Sequence variants of an antibody Fv against a DUF2267 protein

The target was a DUF2267 domain-containing protein from Myxococcota.

Target sequence: MATLVEQIGKDPVRPQVIADCVDLIDAQVKQKGFMIKSAYAMIKGIKKKFIPEVVDTLLDDWLGKIQPHYDKWAATSISPPASSFSDYVIARSDDVAEDLLSVTDARAEKTSHTTAKKMYGRMRAGAKKDVIEAMPELSKMIERHLAAIPKSAAQ

Starting Fv, with VH and VL each numbered sequentially: VH: QVQLVQSGAEVKKPGASVKVSCKASGYTSPFSYINWMRQAPGQGLEWMGWIFPDLGLATYADKFQGRVTFTLDTSISTAYMELSRLRSDDTAVYYCARPVKNEDDGHEGEIWGQGTLVTVSS VL: DVVMTQSPLSLPVTLGQPASISCRSSQSFEDNDEYSFLHWYLQKPGQSPQLLIYEDSKRASGVPDRFSGSGSGTDFTLKISRVEAEDVGVYYCMQAIDIYRTFGQGTKLEIK

In silico complex, binder last:
């Protein structure tokens, strides 16, 4: 079975996956206080490609962290399946969120900037809650892209 | 608690530069930024720009572009605003301001420095 | 450049009466990114300005509930349901439509 990266992390699907991730991030920021909204607006206004480029840089690692959860769900998907991938992931959202955030955790550990490390640490707890809240839309986005892939065996 | 303490009043001649400091105490939240404003005597507030120190990003109002620079010295938690080629109409009280309290508490606010009077006269 | 126009510029009021301050933007706050906000500030005599209302209608910490903000598009209003002596000062709106900020001219509220 092809991996998530192989299926939705490559052209021609990848650009839309990145755009959908950016939309999820945007929706989460709209829920924040005016300090974070102001910072986000400034980043978008000055470095228009910054958020898409961060998503592009991290996407393979994120999909790699989702992969074990997808594999476990798929292994339990006998006819009829007990739950959708979205329902499965939502029920495990604490663990999935930690796995996704482990990607950014690893990058924060490598920085030599003490202020940046401290800021990341304060964001980290709130970031987990945000990822959990976004889990329904995140998992539906993955399902949508997987369902849209033409079956390779029909070629 | 976050407090912002600005440098003292300054008297400058036209054509000189001034560097106003704004020292922050305490740490409040990530993506903290610093706004700079000024207020000429008897006039309204005027936004000069803002800086996100940890991101290395600064934006200046068009009126000040090319004459103003915002910097930060992280070792002493002090932001600076430097305004060059001073004119008499740059006489004003200059303010720094930053957001306080993080969104985890659900309370939003801003803290402003006490202001720094810069007088430009020949 | 976004221009913010306040009215009135001078507002004498009787203690205990309501007051209303208008702020009009040269550019609409309606767009798809929803990061366009209007803030209100109060500068009391001899003090630094303080945040009063943020994001159109949210009261900053410690602001009494007699203060309310409303509006959309290009037109915004700050209301004080009953003016008290401590409300004296100059009120400013500030636009936050993009990465730039612009204050209105200010409205000086005085007790008659």
């Amino acid at each position: 079975m092809a991996t998530l990266v192989e299926q939705i992390g490559k052209d021609p699907v990848r650009p839309q996956v990145i755009a959908d991730c950016v939309d999820l991030i945007d929706a989460q920021v709209k829920q924040k206080g005016f300090m974070i909204k102001s910072a986000y607006a400034m980043i978008k206004g000055i470095k228009k490609k910054f958020i898409p480029e961060v998503v592009d840089t991290l996407l393979d690692d994120w999909l790699g962290k989702i992969q074990p959860h997808y594999d476990k769900w798929a292994a339990t998907s006998i006819s009829p399946p007990a739950s959708s991938f979205s329902d499965y992931v939502i029920a495990r959202s604490d663990d999935v969120a930690e796995d996704l955030l482990s990607v950014t955790d690893a990058r924060a550990e490598k920085t030599s900037h003490t202020t940046a490390k401290k800021m990341y640490g304060r964001m980290r707890a709130g970031a987990k809650k945000d990822v959990i809240e976004a889990m329904p839309e995140l998992s539906k986005m993955i399902e949508r892209h997987l369902a849209a892939i033409p079956k390779s065996a029909a070629q | 608690q976050v407090q912002l303490v600005q440098s003292g009043a300054e008297v400058k001649k036209p054509g000189a530069s001034v560097k106003v400091s704004c020292k922050a105490s305490g740490y409040t939240s990530p993506f903290s930024y610093i706004n700079w404003m000024r207020q000429a005597p008897g006039q309204g507030l005027e936004w000069m720009g803002w800086i996100f120190p940890d991101l290395g990003l600064a934006t200046y109002a068009d009126k000040f572009q090319g004459r103003v620079t915002f910097t930060l010295d992280t070792s002493i938690s002090t932001a600076y605003m430097e305004l060059s080629r001073l004119r008499s109409d740059d006489t004003a009280v200059y303010y720094c301001a930053r957001p306080v309290k993080n969104e985890d508490d659900g309370h939003e606010g801003e803290i402003w420095g006490q202001g720094t009077l810069v007088t430009v006269s020949s | 450049d976004v221009v913010m126009t306040q009215s009135p510029l001078s507002l004498p009021v009787t203690l205990g009466q309501p007051a209303s301050i208008s702020c009009r933007s040269s550019q609409s706050f309606e767009d798809n990114d929803e990061y366009s906000f209007l803030h209100w500030y109060l500068q009391k005599p001899g003090q630094s300005p303080q945040l009063l209302i943020y994001e159109d209608s949210k009261r900053a910490s410690g602001v009494p509930d007699r203060f309310s903000g409303s509006g959309s598009g290009t037109d915004f209003t700050l209301k004080i349901s009953r003016v008290e002596a401590e409300d004296v000062g100059v009120y400013y709106c500030m636009q936050a439509i993009d990465i730039y900020r612009t204050f209105g001219q200010g409205t000086k509220l005085e007790i008659k």

All structures and binding effects described here were computed predictions, not measurements.

The first variant carried VL D33T, in CDR-L1, where Asp33 had no steady contact with the target. The mutation was predicted to leave binding about the same. Thr33 made no steady contact either, although neighboring VL Glu34 gained a salt bridge to target Lys44 and came close to the like charge of target Asp26, changes that may have offset each other. The starting design remained the current lead.

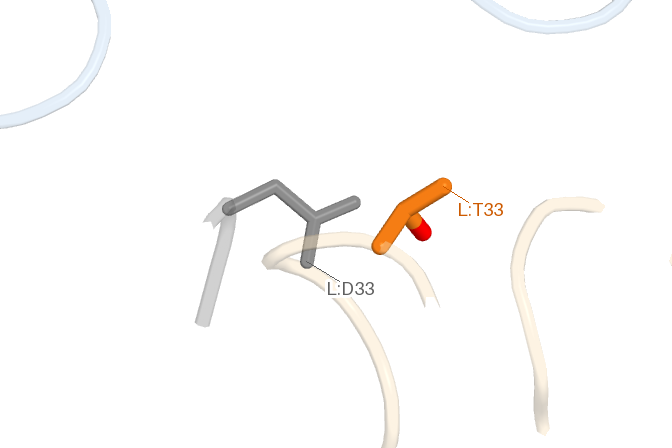
VL D33T, with the old binder laid onto the new pose, the old side chain in gray and the new one in orange; target residues, blue in close-ups, are too distant to appear here. In every panel, a dashed line is a polar contact in that particular model; only those that persist from model to model count as bonds in the text.

In CDR-H1, VH P30A replaced a proline that rested against target Met119 and Met123. This variant was expected to bind about as well as the current lead and was set aside. Ala30 held neither contact, and VH Ser29 lost its packing against target Met35, which suggests that these interactions contributed little.

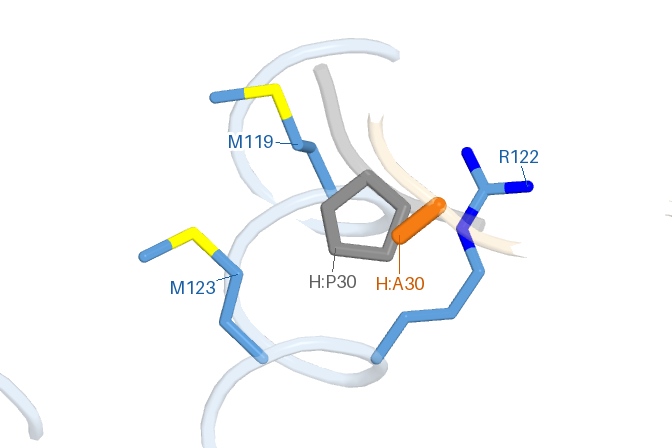
VH P30A beside target Met119, Arg122 and Met123.

VL R101S shortened a CDR-L3 arginine that only grazed target Ser38. Predicted binding hardly moved, so the arginine stayed. Ser101 had no lasting contact, while nearby VL Ile99 picked up target Ile46. The long, charged side chain appeared dispensable in this background.

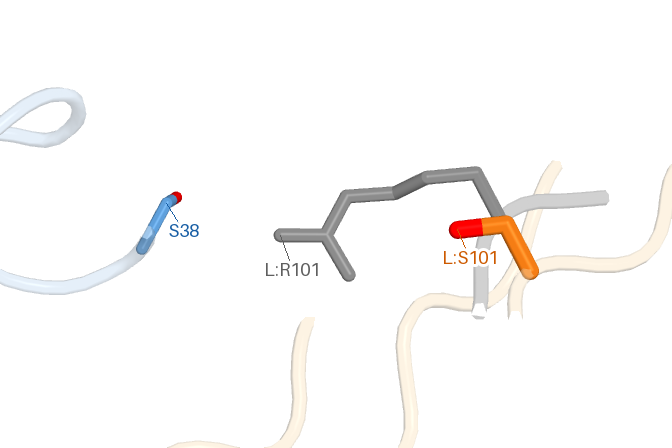
VL R101S near target Ser38.

VL Y35F removed the hydroxyl from a CDR-L1 tyrosine that hydrogen-bonded to the backbone of target Asp26 and lay against target Val29, Lys30, Lys37 and Tyr40. The mutation was predicted to improve binding, and the variant became the current lead. Phe35 kept the ring's packing partners and now packed against Asp26 without the hydrogen bond. The ring was probably the useful part, since valine, tyrosine and the hydrocarbon stems of lysines offer a largely nonpolar surface. A hydroxyl must shed water to enter such a site, and its hydrogen bond does not always repay that cost.

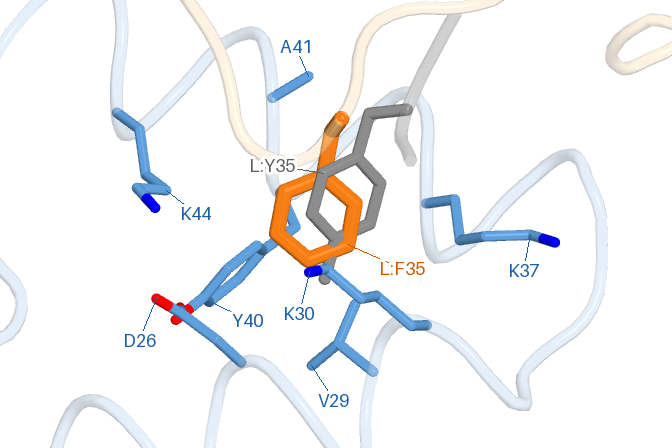
VL Y35F among target Asp26, Val29, Lys30, Lys37 and Tyr40.

On that background, VH A58T enlarged a CDR-H2 alanine that lay just within reach of target Met42. The variant was expected to be neither a stronger nor a weaker binder and was not kept. Thr58 touched Met42 just as lightly, so the added methyl and hydroxyl groups apparently found nothing to engage.

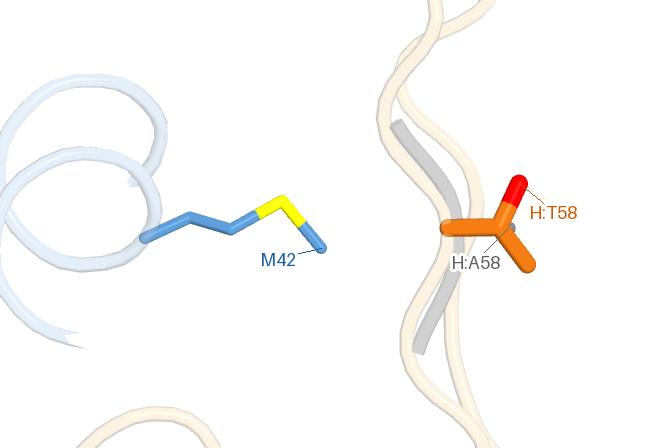
VH A58T near target Met42.

Also in CDR-H2, VH D54L exchanged an aspartate that, in the current lead, only brushed target Thr115. The result was expected to be a stronger binder and took over as the current lead. Leu54 packed against target Met119. Elsewhere, VH Pro30 gained contact with target Met123, VH Leu55 with target Phe50, and VL Leu51 with target Phe34. A carboxylate is costly to hold against a nonpolar surface, so leucine probably suited this methionine-rich patch better and may have helped its neighbors settle.

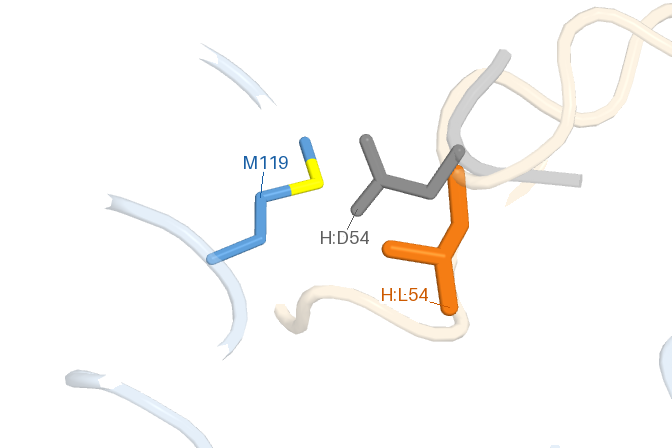
VH D54L beside target Met119, with the old binder laid onto the new pose.

VH A58T was then tried with VH Leu54 in place, where Ala58 made glancing contact with target Met42 and Ile46. No real change in binding was predicted, and alanine was retained. Thr58 merely skimmed Ile46, as might be expected at the rim of an interface.

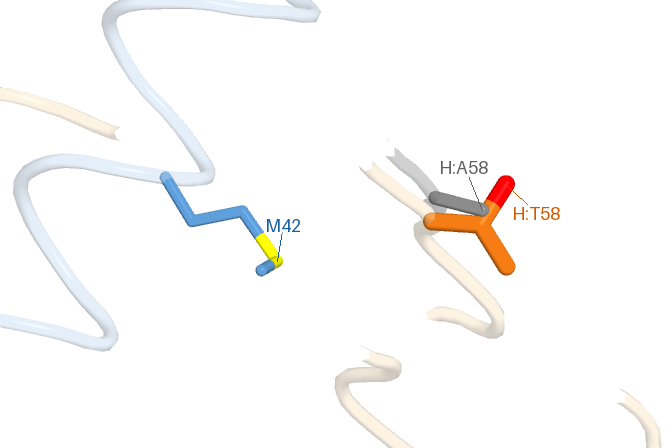
VH A58T in the VH Leu54 background, with target Met42.

In CDR-H3, VH G109A added a methyl group to a glycine in marginal contact with target Phe34. Expected binding stayed level, and the current lead stood. Ala109 had no steady target contact, and adjacent VH Glu108 lost its hydrogen bond to the backbone of target Met35. The loop seemed to tolerate the methyl without putting it to use.

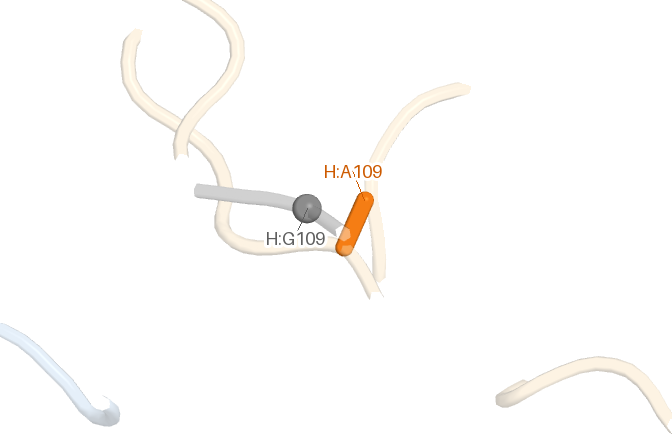
VH G109A, with no target residue close enough to be drawn.

VH F52L replaced a CDR-H2 phenylalanine that sat against target Ala39, Met42 and Ile43. Binding was predicted to improve, making this variant the current lead, with VL Y35F and VH D54L carried along. Leu52 touched the same residues, while VH Phe31 gained packing against target Ala39 and VL Phe35 lost contact with target Ala41. The contacts alone do not explain the gain. One possibility is that a smaller, branched side chain fitted the helix surface better and left room for Phe31.

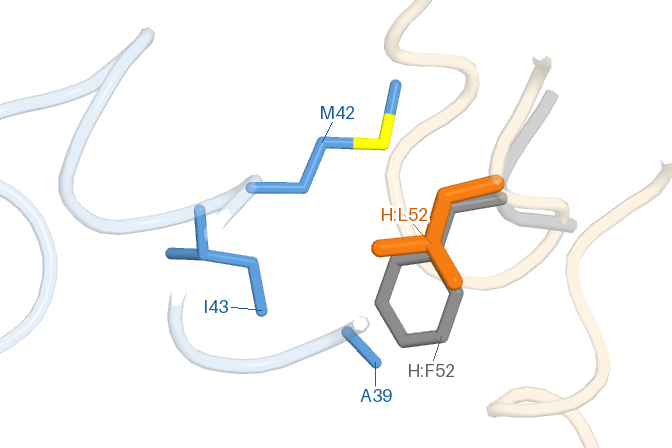
VH F52L against target Ala39, Met42 and Ile43.

With VH Leu52 installed, VH A58T was tested again, Ala58 still lying at the edge of target Met42 and Ile46. The variant was expected to bind much like the current lead and was dropped. Thr58 made the same faint contacts, suggesting that the altered loop had opened no new opportunity here.

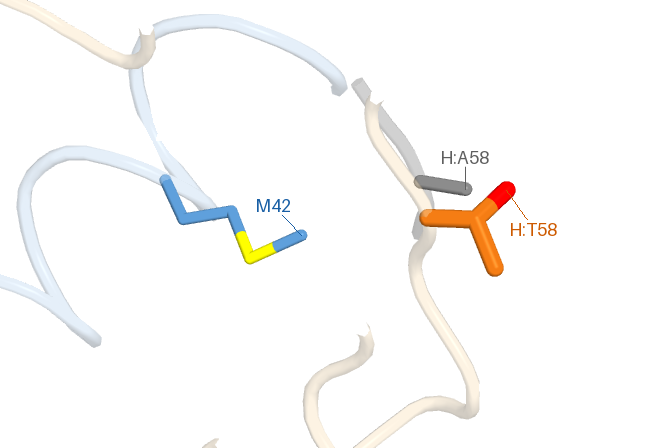
VH A58T in the VH Leu52 background, with target Met42.

VH W50Q put a polar amide in place of a CDR-H2 tryptophan that packed against target Ser38 and Met42. The mutation was predicted neither to improve nor to impair binding, and tryptophan stayed. Gln50 kept the contact with Met42 but gave up Ser38, which gained a hydrogen bond with VH Tyr33. That bond may have made up for the loss of the large ring.

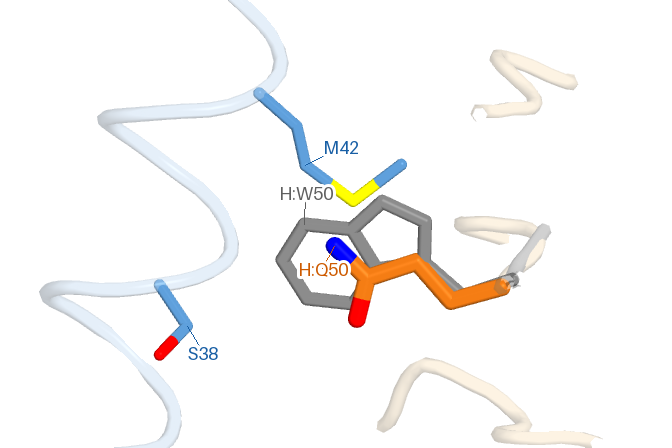
VH W50Q beside target Ser38 and Met42.

In CDR-H1, VH Y27R replaced a tyrosine that leaned on target Arg122. The prediction was for similar binding, which left the current lead in place. Arg27 scarcely reached Arg122. Exposed arginines are flexible enough to keep apart, which may be why introducing a like charge carried no evident cost.

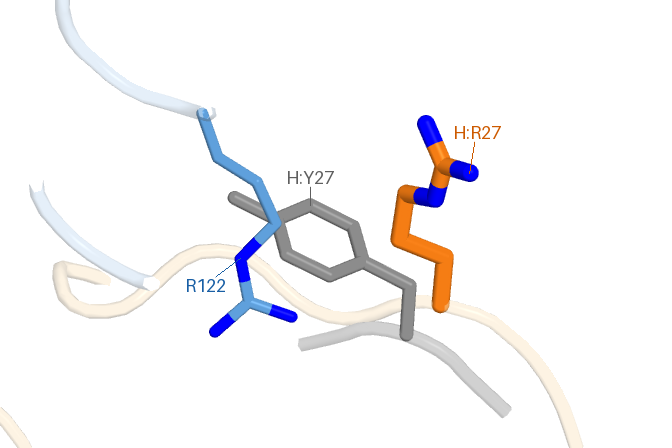
VH Y27R near target Arg122.

VL E55Q neutralized a CDR-L2 glutamate that formed a salt bridge with target Lys37, packed against target Phe34 and hydrogen-bonded to that residue's backbone. This variant was expected to be a comparable binder and was not adopted. Gln55 lost the salt bridge but kept both interactions with Phe34 and added packing against target Gly33. The backbone of VL Glu34 also gained a hydrogen bond to Lys37, perhaps compensating for the missing charge pair.

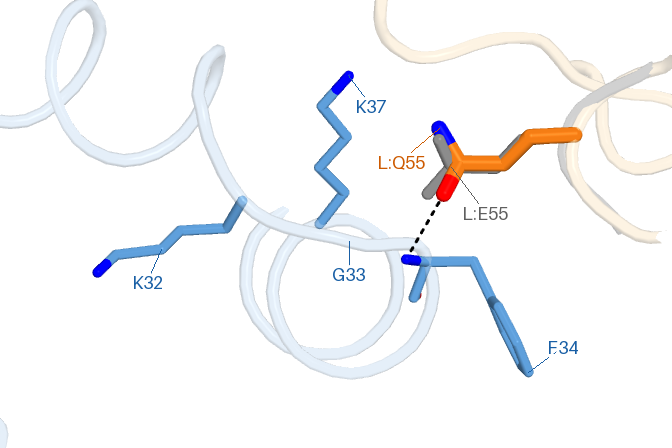
VL E55Q with target Lys32, Gly33, Phe34 and Lys37.

VL E55N both neutralized and shortened the same glutamate, the partner of target Phe34 and Lys37. Predicted binding was again essentially unchanged, and Glu55 was kept. Asn55 had no steady target contact, while the hydrogen bond between the VL Glu34 backbone and Lys37 appeared once more. Taken together, the two amides suggest that this position mattered less than its contacts implied.

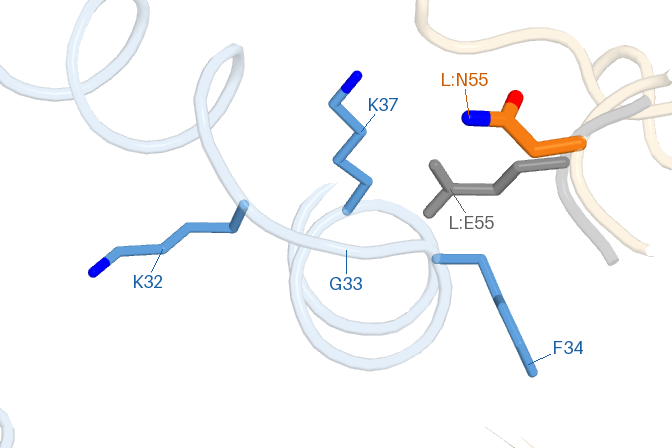
VL E55N with target Lys32, Gly33, Phe34 and Lys37.

VL F35Y returned the hydroxyl to the ring that lay against target Val29, Lys30, Lys37 and Tyr40. The reversal was predicted to have little effect on binding, and phenylalanine remained. Tyr35 kept all of those partners except Lys30 and did not recover its hydrogen bond to target Asp26. The earlier advantage of phenylalanine therefore seemed to depend on the surrounding sequence or pose, and the site could evidently accommodate either ring.

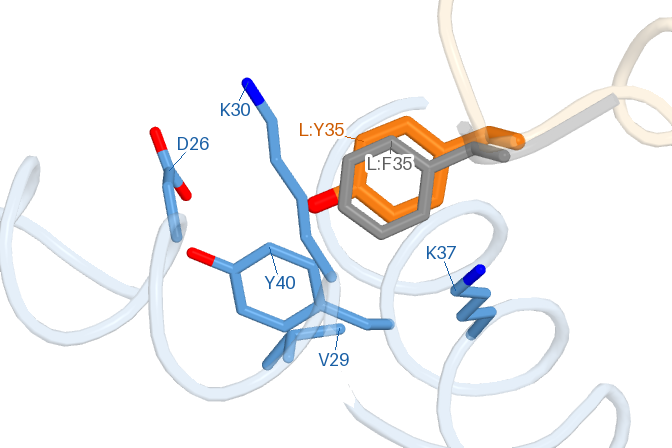
VL F35Y among target Asp26, Val29, Lys30, Lys37 and Tyr40.

VH A58K placed a long, positively charged side chain where alanine lightly touched target Met42 and Ile46. The variant was expected to bind about as strongly as the current lead and was not carried forward. Lys58 engaged those residues no more closely. Like threonine, it probably remained largely exposed to solvent.

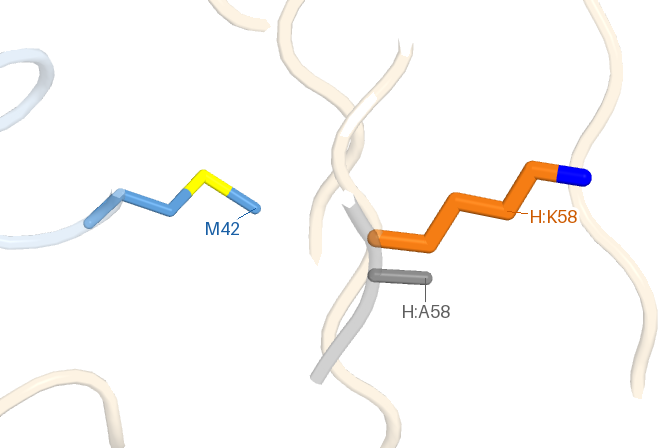
VH A58K near target Met42.

The best design overall combined VL Y35F, VH D54L and VH F52L. It was expected to be a far stronger binder than the starting Fv, although its interface was modelled with only moderate confidence.

Final Fv: VH: QVQLVQSGAEVKKPGASVKVSCKASGYTSPFSYINWMRQAPGQGLEWMGWILPLLGLATYADKFQGRVTFTLDTSISTAYMELSRLRSDDTAVYYCARPVKNEDDGHEGEIWGQGTLVTVSS VL: DVVMTQSPLSLPVTLGQPASISCRSSQSFEDNDEFSFLHWYLQKPGQSPQLLIYEDSKRASGVPDRFSGSGSGTDFTLKISRVEAEDVGVYYCMQAIDIYRTFGQGTKLEIK

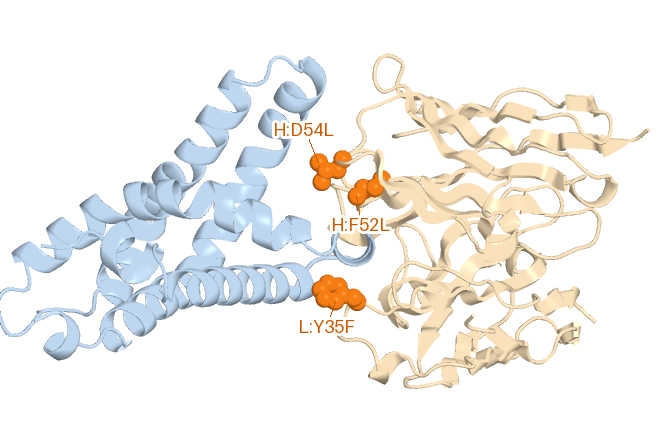
The final complex, with the target in pale blue, the binder in pale orange and the side chains that differ from the start as orange spheres.

Against this target, the predictions favor nonpolar side chains fitted to a mostly helical, methionine-rich surface. The clearest preferences were in CDR-H2: leucine at VH 52 against target Ala39, Met42 and Ile43, and leucine at VH 54, although its contact with target Met119 did not persist in the final model. VH Leu55 and Leu57 extended this patch over target Ile43, Ile46 and Phe50. At VL 35 the predictions support an aromatic ring against target Val29, Lys37 and Tyr40, with phenylalanine doing at least as well as tyrosine.

In the final model, target Phe34 was surrounded by VL Phe37, His39, Leu51 and Tyr54 and by VH Pro99 and Glu108, the last also hydrogen-bonding to the target backbone. VH Phe31 covered target Ile36, Ala39 and Met123, and VH Tyr33 lay against target Met35 and Ser38. These largely aromatic and nonpolar binder residues were never mutated, so the case for keeping them rests on their modelled contacts alone.

No mutation was predicted to clearly impair binding, so the choices to avoid are those that were bettered: aspartate at VH 54 and the bulkier phenylalanine at VH 52. The predictions also give little reason to enlarge rim positions such as VH 58 and VH 109, or to prize the salt bridge at VL 55. They favor putting that effort into the fit of hydrophobic side chains along the target's helices.